# Single changes in a nanobody modelled against archaeal elongation factor 1-beta

The target is elongation factor 1-beta from Archaea, a nucleotide exchange factor in protein synthesis. The site lies on its beta strands and the loops at its two termini, where hydrophobic side chains sit among charged ones.

Target sequence: MELNVVTTLRIMPTDPGIDLESIKEDLEEIVKQFGKIHKTEVKPVAFGLNSLEVVILLNDSKGGMEEIESRVRGLNGVGSVEVIDISRL

Starting nanobody (VHH), 118 residues: QVQLVETGGGLVQPGGSLKLSCAASGSVSDFLRMGWYRQAPGKQRELVATMIIDGSITSEDSVKGRFTISRDNAKNTVYLQMNSLKPEDTAVYYCNALTYVEGLRDYWGQGTQVTVSS

Numbering runs sequentially along each chain, without an antibody scheme. All structures and binding outcomes are computational estimates, and none has been measured. Each mutant is compared with the parent, meaning the best design up to that point.

## 1. p.Leu104Lys

The binder's Leu104, in CDR3, packs against target Val6, Asp85, Ile86 and Ser87, and its backbone hydrogen-bonds to Asp85. In the presence of p.Leu104Lys, predicted binding is greatly diminished. No reliable complex emerges. A charged side chain probably suits the hydrophobic Val6 poorly, even with an acidic residue nearby.

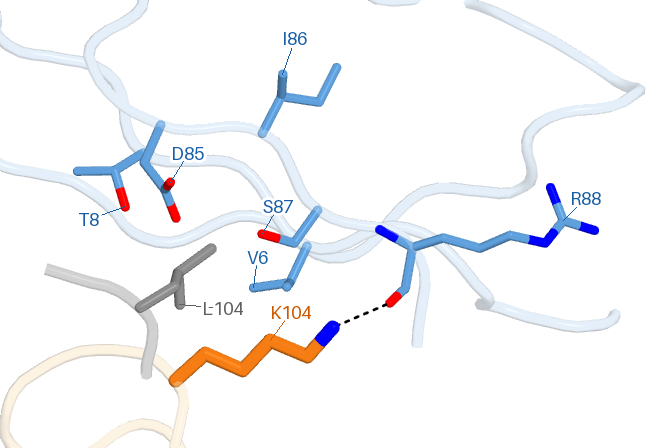
The p.Leu104Lys change, with the old side chain gray, the new one orange, and target residues including Val6, Asp85, Ile86 and Ser87 blue. Here and below, any dashes link polar atoms that lie close in one sampled model; the discussion ignores those that don't recur across predictions.

## 2. p.Val101Asp

Val101, in the binder's CDR3, has no persistent contact with the target. The p.Val101Asp variant has higher predicted affinity and becomes the parent.

Aspartate makes no lasting contact either, so the effect is presumably indirect. Binder Leu32 gains packing on target Leu89, binder Ile52 reaches target Glu2, and binder Asp54 hydrogen-bonds to the target's Leu3 backbone. Meanwhile, the binder's Leu104 loses its backbone bond and its packing on Ile86 and Ser87.

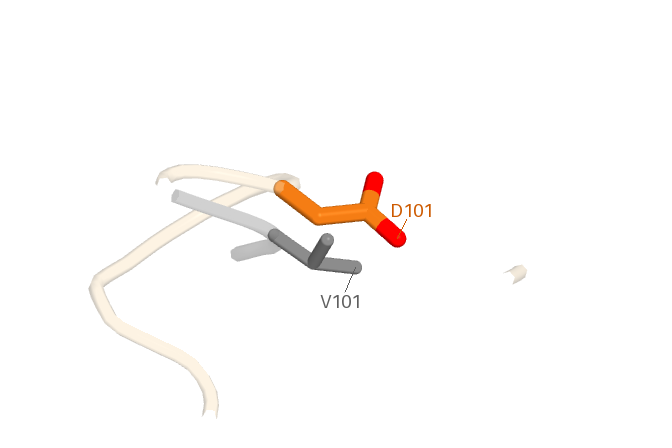
The p.Val101Asp change, with no target residue close enough to draw.

## 3. p.Leu32Pro

The binder's Leu32, in CDR1, rests against target Val6, His38 and Leu89. According to the prediction, p.Leu32Pro makes the binder worse at holding the target.

Proline touches target His38 and Leu57 but misses Val6 and Leu89. Binder Leu104 recovers some contacts, while CDR2 loses those with target Glu2 and Leu3. The compact ring may be a poor substitute for leucine's longer, branched shape.

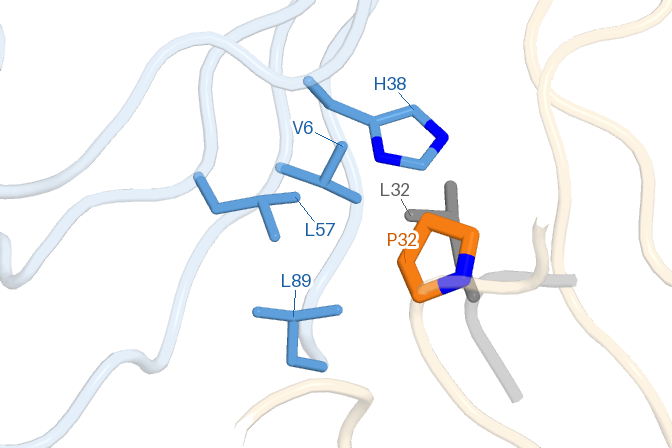
The p.Leu32Pro change beside target Val6, His38, Leu57 and Leu89.

## 4. p.Asp30Tyr

Binder Asp30, in CDR1, hydrogen-bonds to target His38. With p.Asp30Tyr, the binder is predicted to bind much less tightly. The mutant cannot be placed on the target with confidence, perhaps because tyrosine cannot reproduce the interaction of a short carboxylate with histidine.

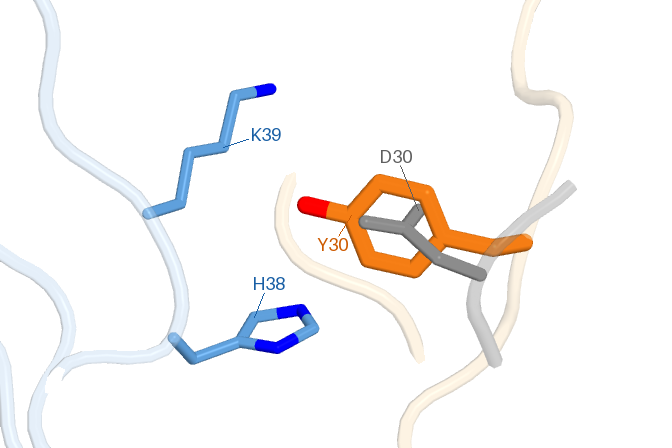
The p.Asp30Tyr change beside target His38 and Lys39.

## 5. p.Asp54Ile

Asp54, in the binder's CDR2, hydrogen-bonds to the backbone of target Leu3. The p.Asp54Ile change leaves the modelled hold on the target about as it was, and the parent is retained.

Isoleucine packs on Leu3 and bonds to it backbone to backbone. Among other shifts, binder Ser56 gains hydrogen bonds to target Glu2, while binder Tyr100 loses one to target Glu53 and binder Leu104 leaves target Val6. Gains and losses seem to cancel.

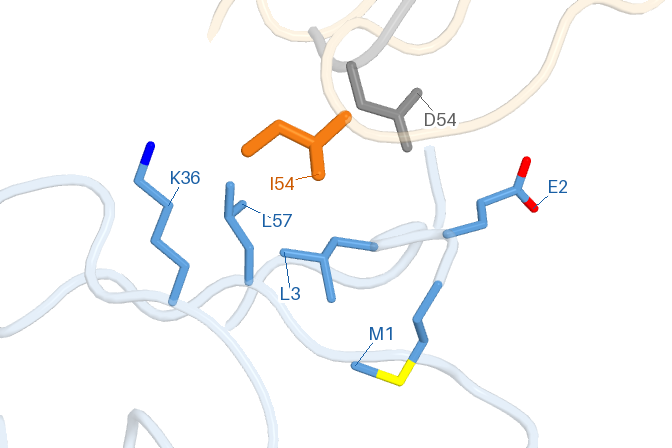
The p.Asp54Ile change near target Met1, Glu2 and Leu3.

## 6. p.Asp30Thr

This change replaces binder Asp30, the hydrogen-bond partner of target His38, with threonine. The p.Asp30Thr variant is computed to be a far worse binder than the parent.

Threonine forms no stable contact, and binder Leu32 loses target Leu89. Since both a small and a large neutral residue fare badly here, aspartate's charge or bonding geometry probably matters more than size alone.

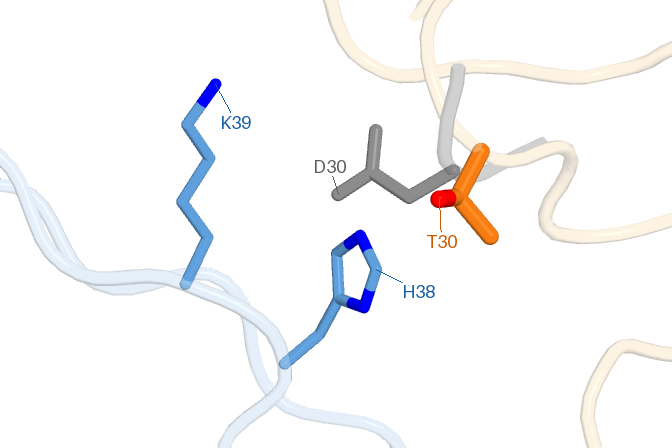
The p.Asp30Thr change beside target His38 and Lys39.

## 7. p.Glu102Gly

Glu102, in the binder's CDR3, makes no consistent contact with the target. In the presence of p.Glu102Gly, predicted binding is enhanced, and the change is carried forward.

The glycine backbone hydrogen-bonds to target Lys43. Glycine permits backbone angles that other residues disfavor, which may let the loop reach this partner. Removing a negative charge near target Glu41 could also help.

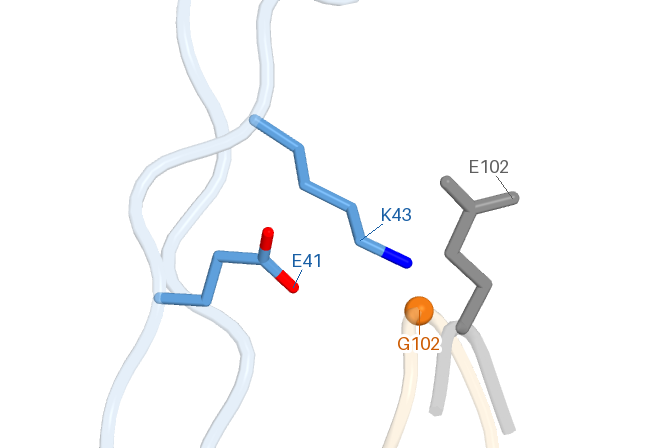
The p.Glu102Gly change beside target Glu41 and Lys43.

## 8. p.Leu32Tyr

In the new parent, binder Leu32 packs only against target His38. The p.Leu32Tyr variant has far lower predicted affinity.

Tyrosine touches more of the target: Val6, His38, Val55, Leu57 and Leu89. Binder Asp30 and Leu104 also gain contacts, but the bond from binder Gly102 to target Lys43 disappears. The contacts alone do not explain so large a drop, though the bulky ring and its hydroxyl may fit this largely hydrophobic patch poorly.

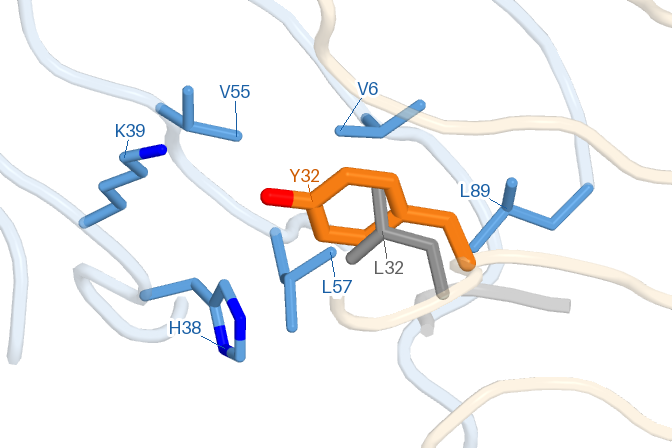
The p.Leu32Tyr change among target Val6, His38, Val55, Leu57 and Leu89.

## 9. p.Met34Val

Binder Met34, in CDR1, has no lasting contact with the target. According to the prediction, p.Met34Val makes the binder better at holding the target, and this mutant becomes the parent.

Valine also stays out of the interface, but the backbone of binder Asp30 gains a hydrogen bond to target His38. Position 34 typically faces the nanobody core, so altered packing there may reposition CDR1.

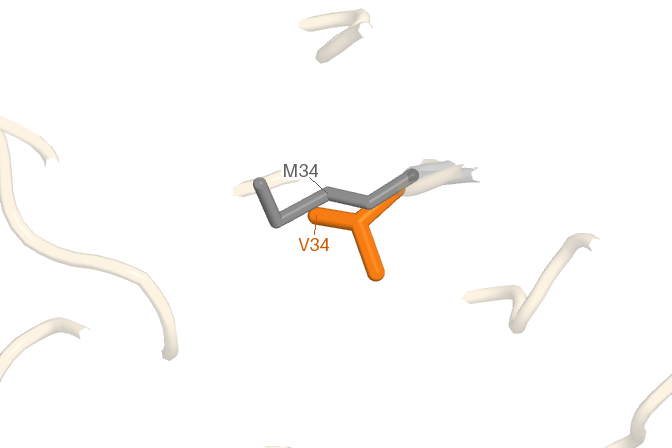
The p.Met34Val change, with no target residue near enough to show.

## 10. p.Ser56Thr

Ser56, in the binder's CDR2, lies against target Glu2. With p.Ser56Thr, the binder is expected to bind about as tightly, so the parent stays.

Threonine keeps the Glu2 contact, while binder Ile52 loses its own. The extra methyl group seems to be tolerated without benefit.

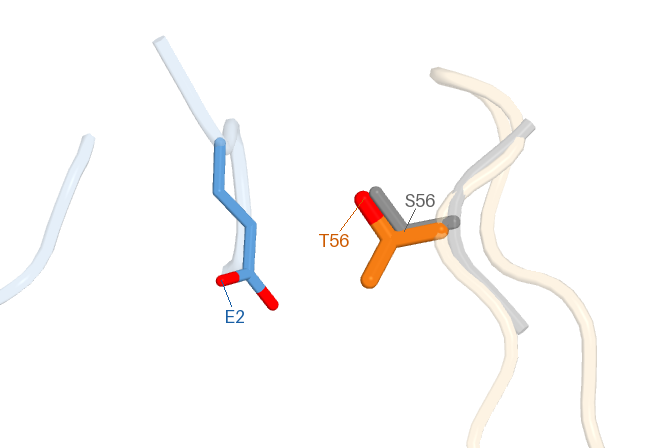
The p.Ser56Thr change beside target Glu2.

## 11. p.Leu32Ala

Binder Leu32 now contacts target His38 and Leu89. The p.Leu32Ala change leaves the predicted hold far looser. No dependable binding arrangement is found, and a single methyl group is probably too small to replace leucine's packing.

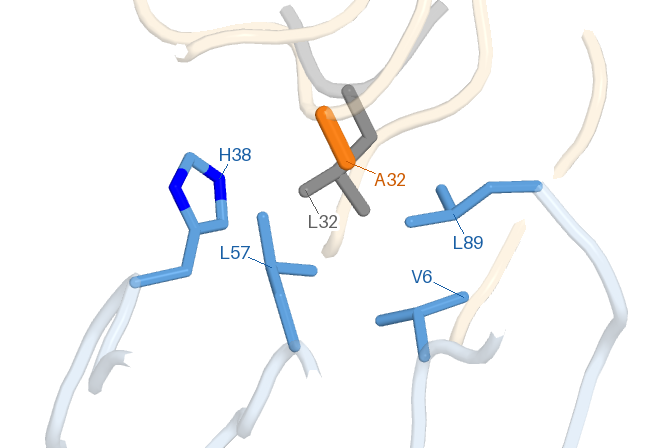
The p.Leu32Ala change near target Val6, His38, Leu57 and Leu89.

## 12. p.Tyr100Asp

Tyr100, in the binder's CDR3, packs against target Lys39, Glu41 and Val55 and hydrogen-bonds to Glu41 and Glu53. The p.Tyr100Asp variant is modelled as a worse binder than the parent.

Aspartate forms a salt bridge with Lys39, and the binder shifts on the target. Binder Leu104 gains contacts, while Asp30, Leu32 and Ile52 each lose one. The salt bridge apparently cannot make up for the ring and hydroxyl, and the two target glutamates may repel the new charge.

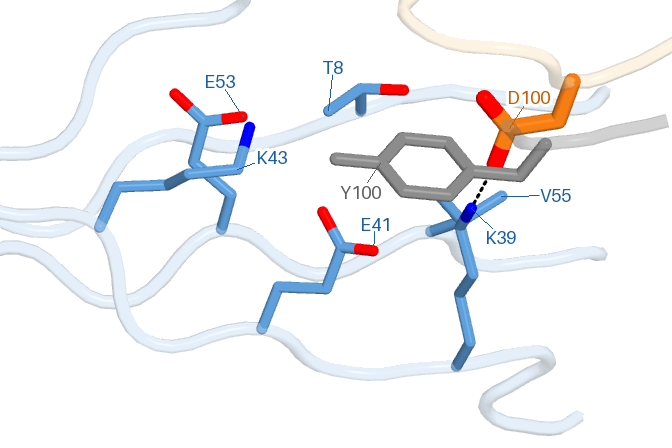
The p.Tyr100Asp change near target Lys39, Glu41, Glu53 and Val55.

## 13. p.Leu32Gln

Glutamine replaces binder Leu32, which sits against target His38 and Leu89. In the presence of p.Leu32Gln, predicted binding is sharply diminished, and the mutant has no well-defined position on the target. Glutamine is close to leucine in size, suggesting that hydrophobic character matters as well as volume.

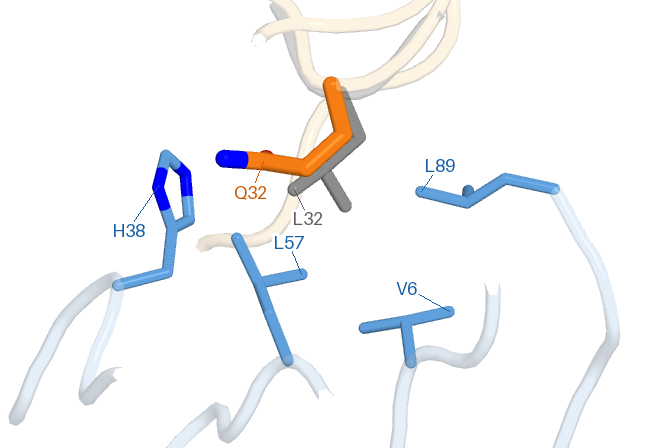
The p.Leu32Gln mutant laid onto the parent's pose, near target Val6, His38, Leu57 and Leu89.

## 14. p.Leu32Ser

Here serine takes the place of binder Leu32 next to target His38 and Leu89. The p.Leu32Ser variant has much lower computed affinity than the parent. No trustworthy complex results. Being both short and polar, serine likely combines the drawbacks of alanine and glutamine.

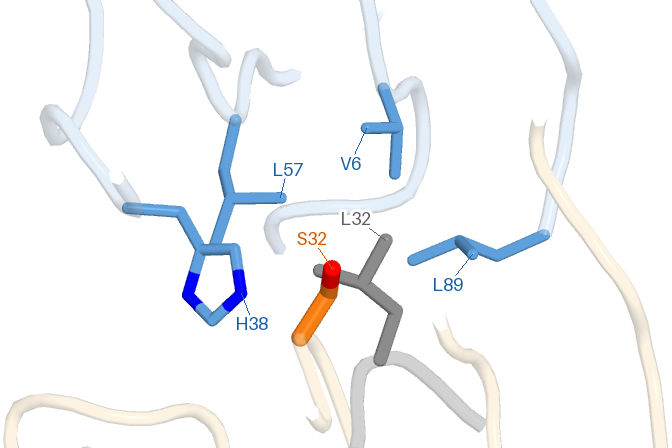
The p.Leu32Ser change near target Val6, His38, Leu57 and Leu89.

## 15. p.Tyr100Trp

Binder Tyr100 combines packing on target Lys39, Glu41 and Val55 with hydrogen bonds to Glu41 and Glu53. According to the prediction, p.Tyr100Trp makes the binder worse at holding the target.

Tryptophan packs on target Thr8 and Val55 but bonds to neither glutamate. Aspartate also lacks those bonds, so tyrosine's advantage probably lies in pairing a ring with a well-placed hydroxyl donor.

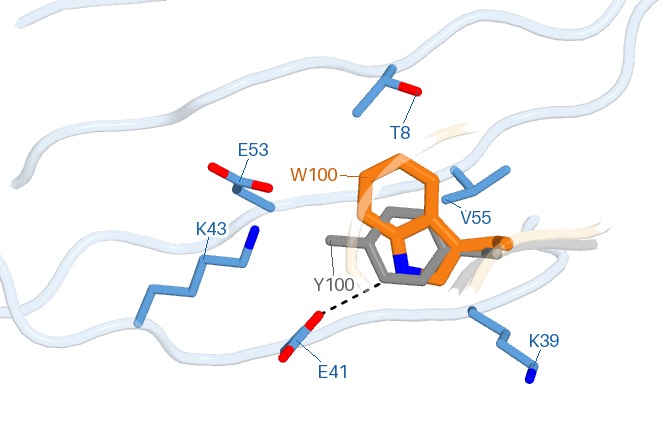
The p.Tyr100Trp change near target Thr8, Glu41, Glu53 and Val55.

## 16. p.Leu104Asn

In this parent, binder Leu104 contacts target Val6 and Asp85. With p.Leu104Asn, the binder is predicted to bind far less tightly. As with lysine, no convincing complex forms. The shared cause is plausibly the loss of a branched hydrophobic side chain against Val6.

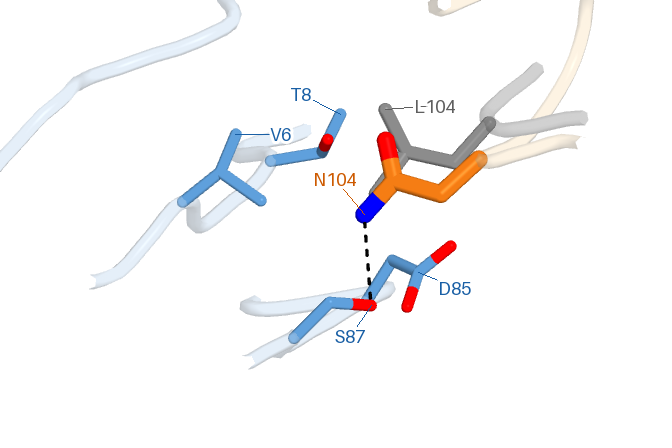
The p.Leu104Asn change near target Val6, Thr8, Asp85 and Ser87.

## 17. p.Leu32Tyr

Tyrosine again replaces binder Leu32, now in a parent that carries Val34 and whose leucine touches target His38 and Leu89. The p.Leu32Tyr change leaves the modelled hold much looser.

The ring reaches the same target residues as before, and binder Leu104 regains its bond to target Asp85. However, binder Asp30 trades its backbone bond to His38 for packing, binder Asp54 loses target Leu3, and binder Tyr100 stops packing on target Glu41. In both backgrounds, tyrosine's broader contact seems to come at a cost elsewhere.

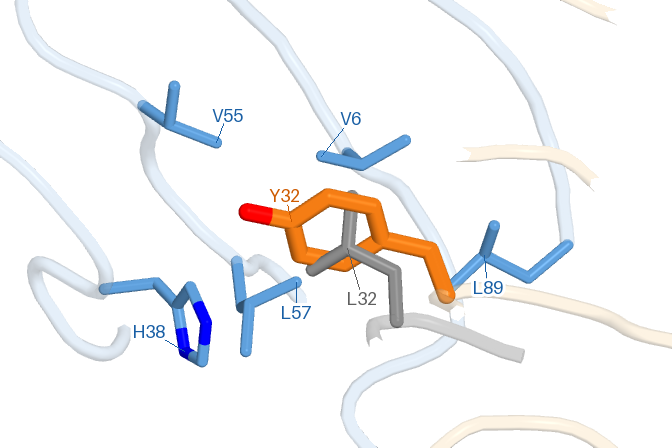
The p.Leu32Tyr change among target Val6, His38, Val55, Leu57 and Leu89.

## The resulting design

The best design carries p.Val101Asp, p.Glu102Gly and p.Met34Val. It is predicted to bind far better than the starting nanobody, and its interface is modelled with confidence.

Final sequence: QVQLVETGGGLVQPGGSLKLSCAASGSVSDFLRVGWYRQAPGKQRELVATMIIDGSITSEDSVKGRFTISRDNAKNTVYLQMNSLKPEDTAVYYCNALTYDGGLRDYWGQGTQVTVSS

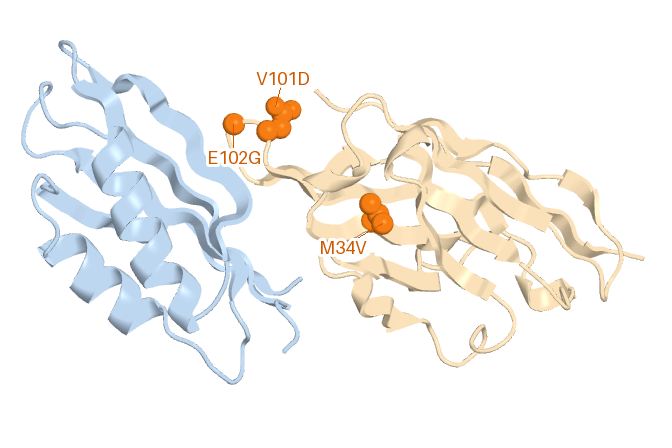
The whole final complex, with the target pale blue, the binder pale orange, and side chains that differ from the start as orange spheres.

## What this target wants from a binder

The predictions favor keeping four binder residues that carry the interface. Leucine at 32 packs against target His38 and Leu89, and leucine at 104 against target Val6 and Asp85. Aspartate at 30 sits by target His38, and tyrosine at 100 offers a ring to target Val55 and a hydroxyl to Glu41 and Glu53. CDR2 seems more tolerant, accepting isoleucine at 54 or threonine at 56 beside the target's N-terminus.

The predicted gains all come from positions that previously made no steady contact. Glycine at 102 allows a backbone bond to target Lys43, while aspartate at 101 and valine at 34 probably act indirectly.

The predictions disfavor polar replacements for either leucine, smaller or bulkier residues at 32, neutral replacements at 30, and giving up the tyrosine at 100. A new salt bridge or broader packing is not enough when the existing fit is lost.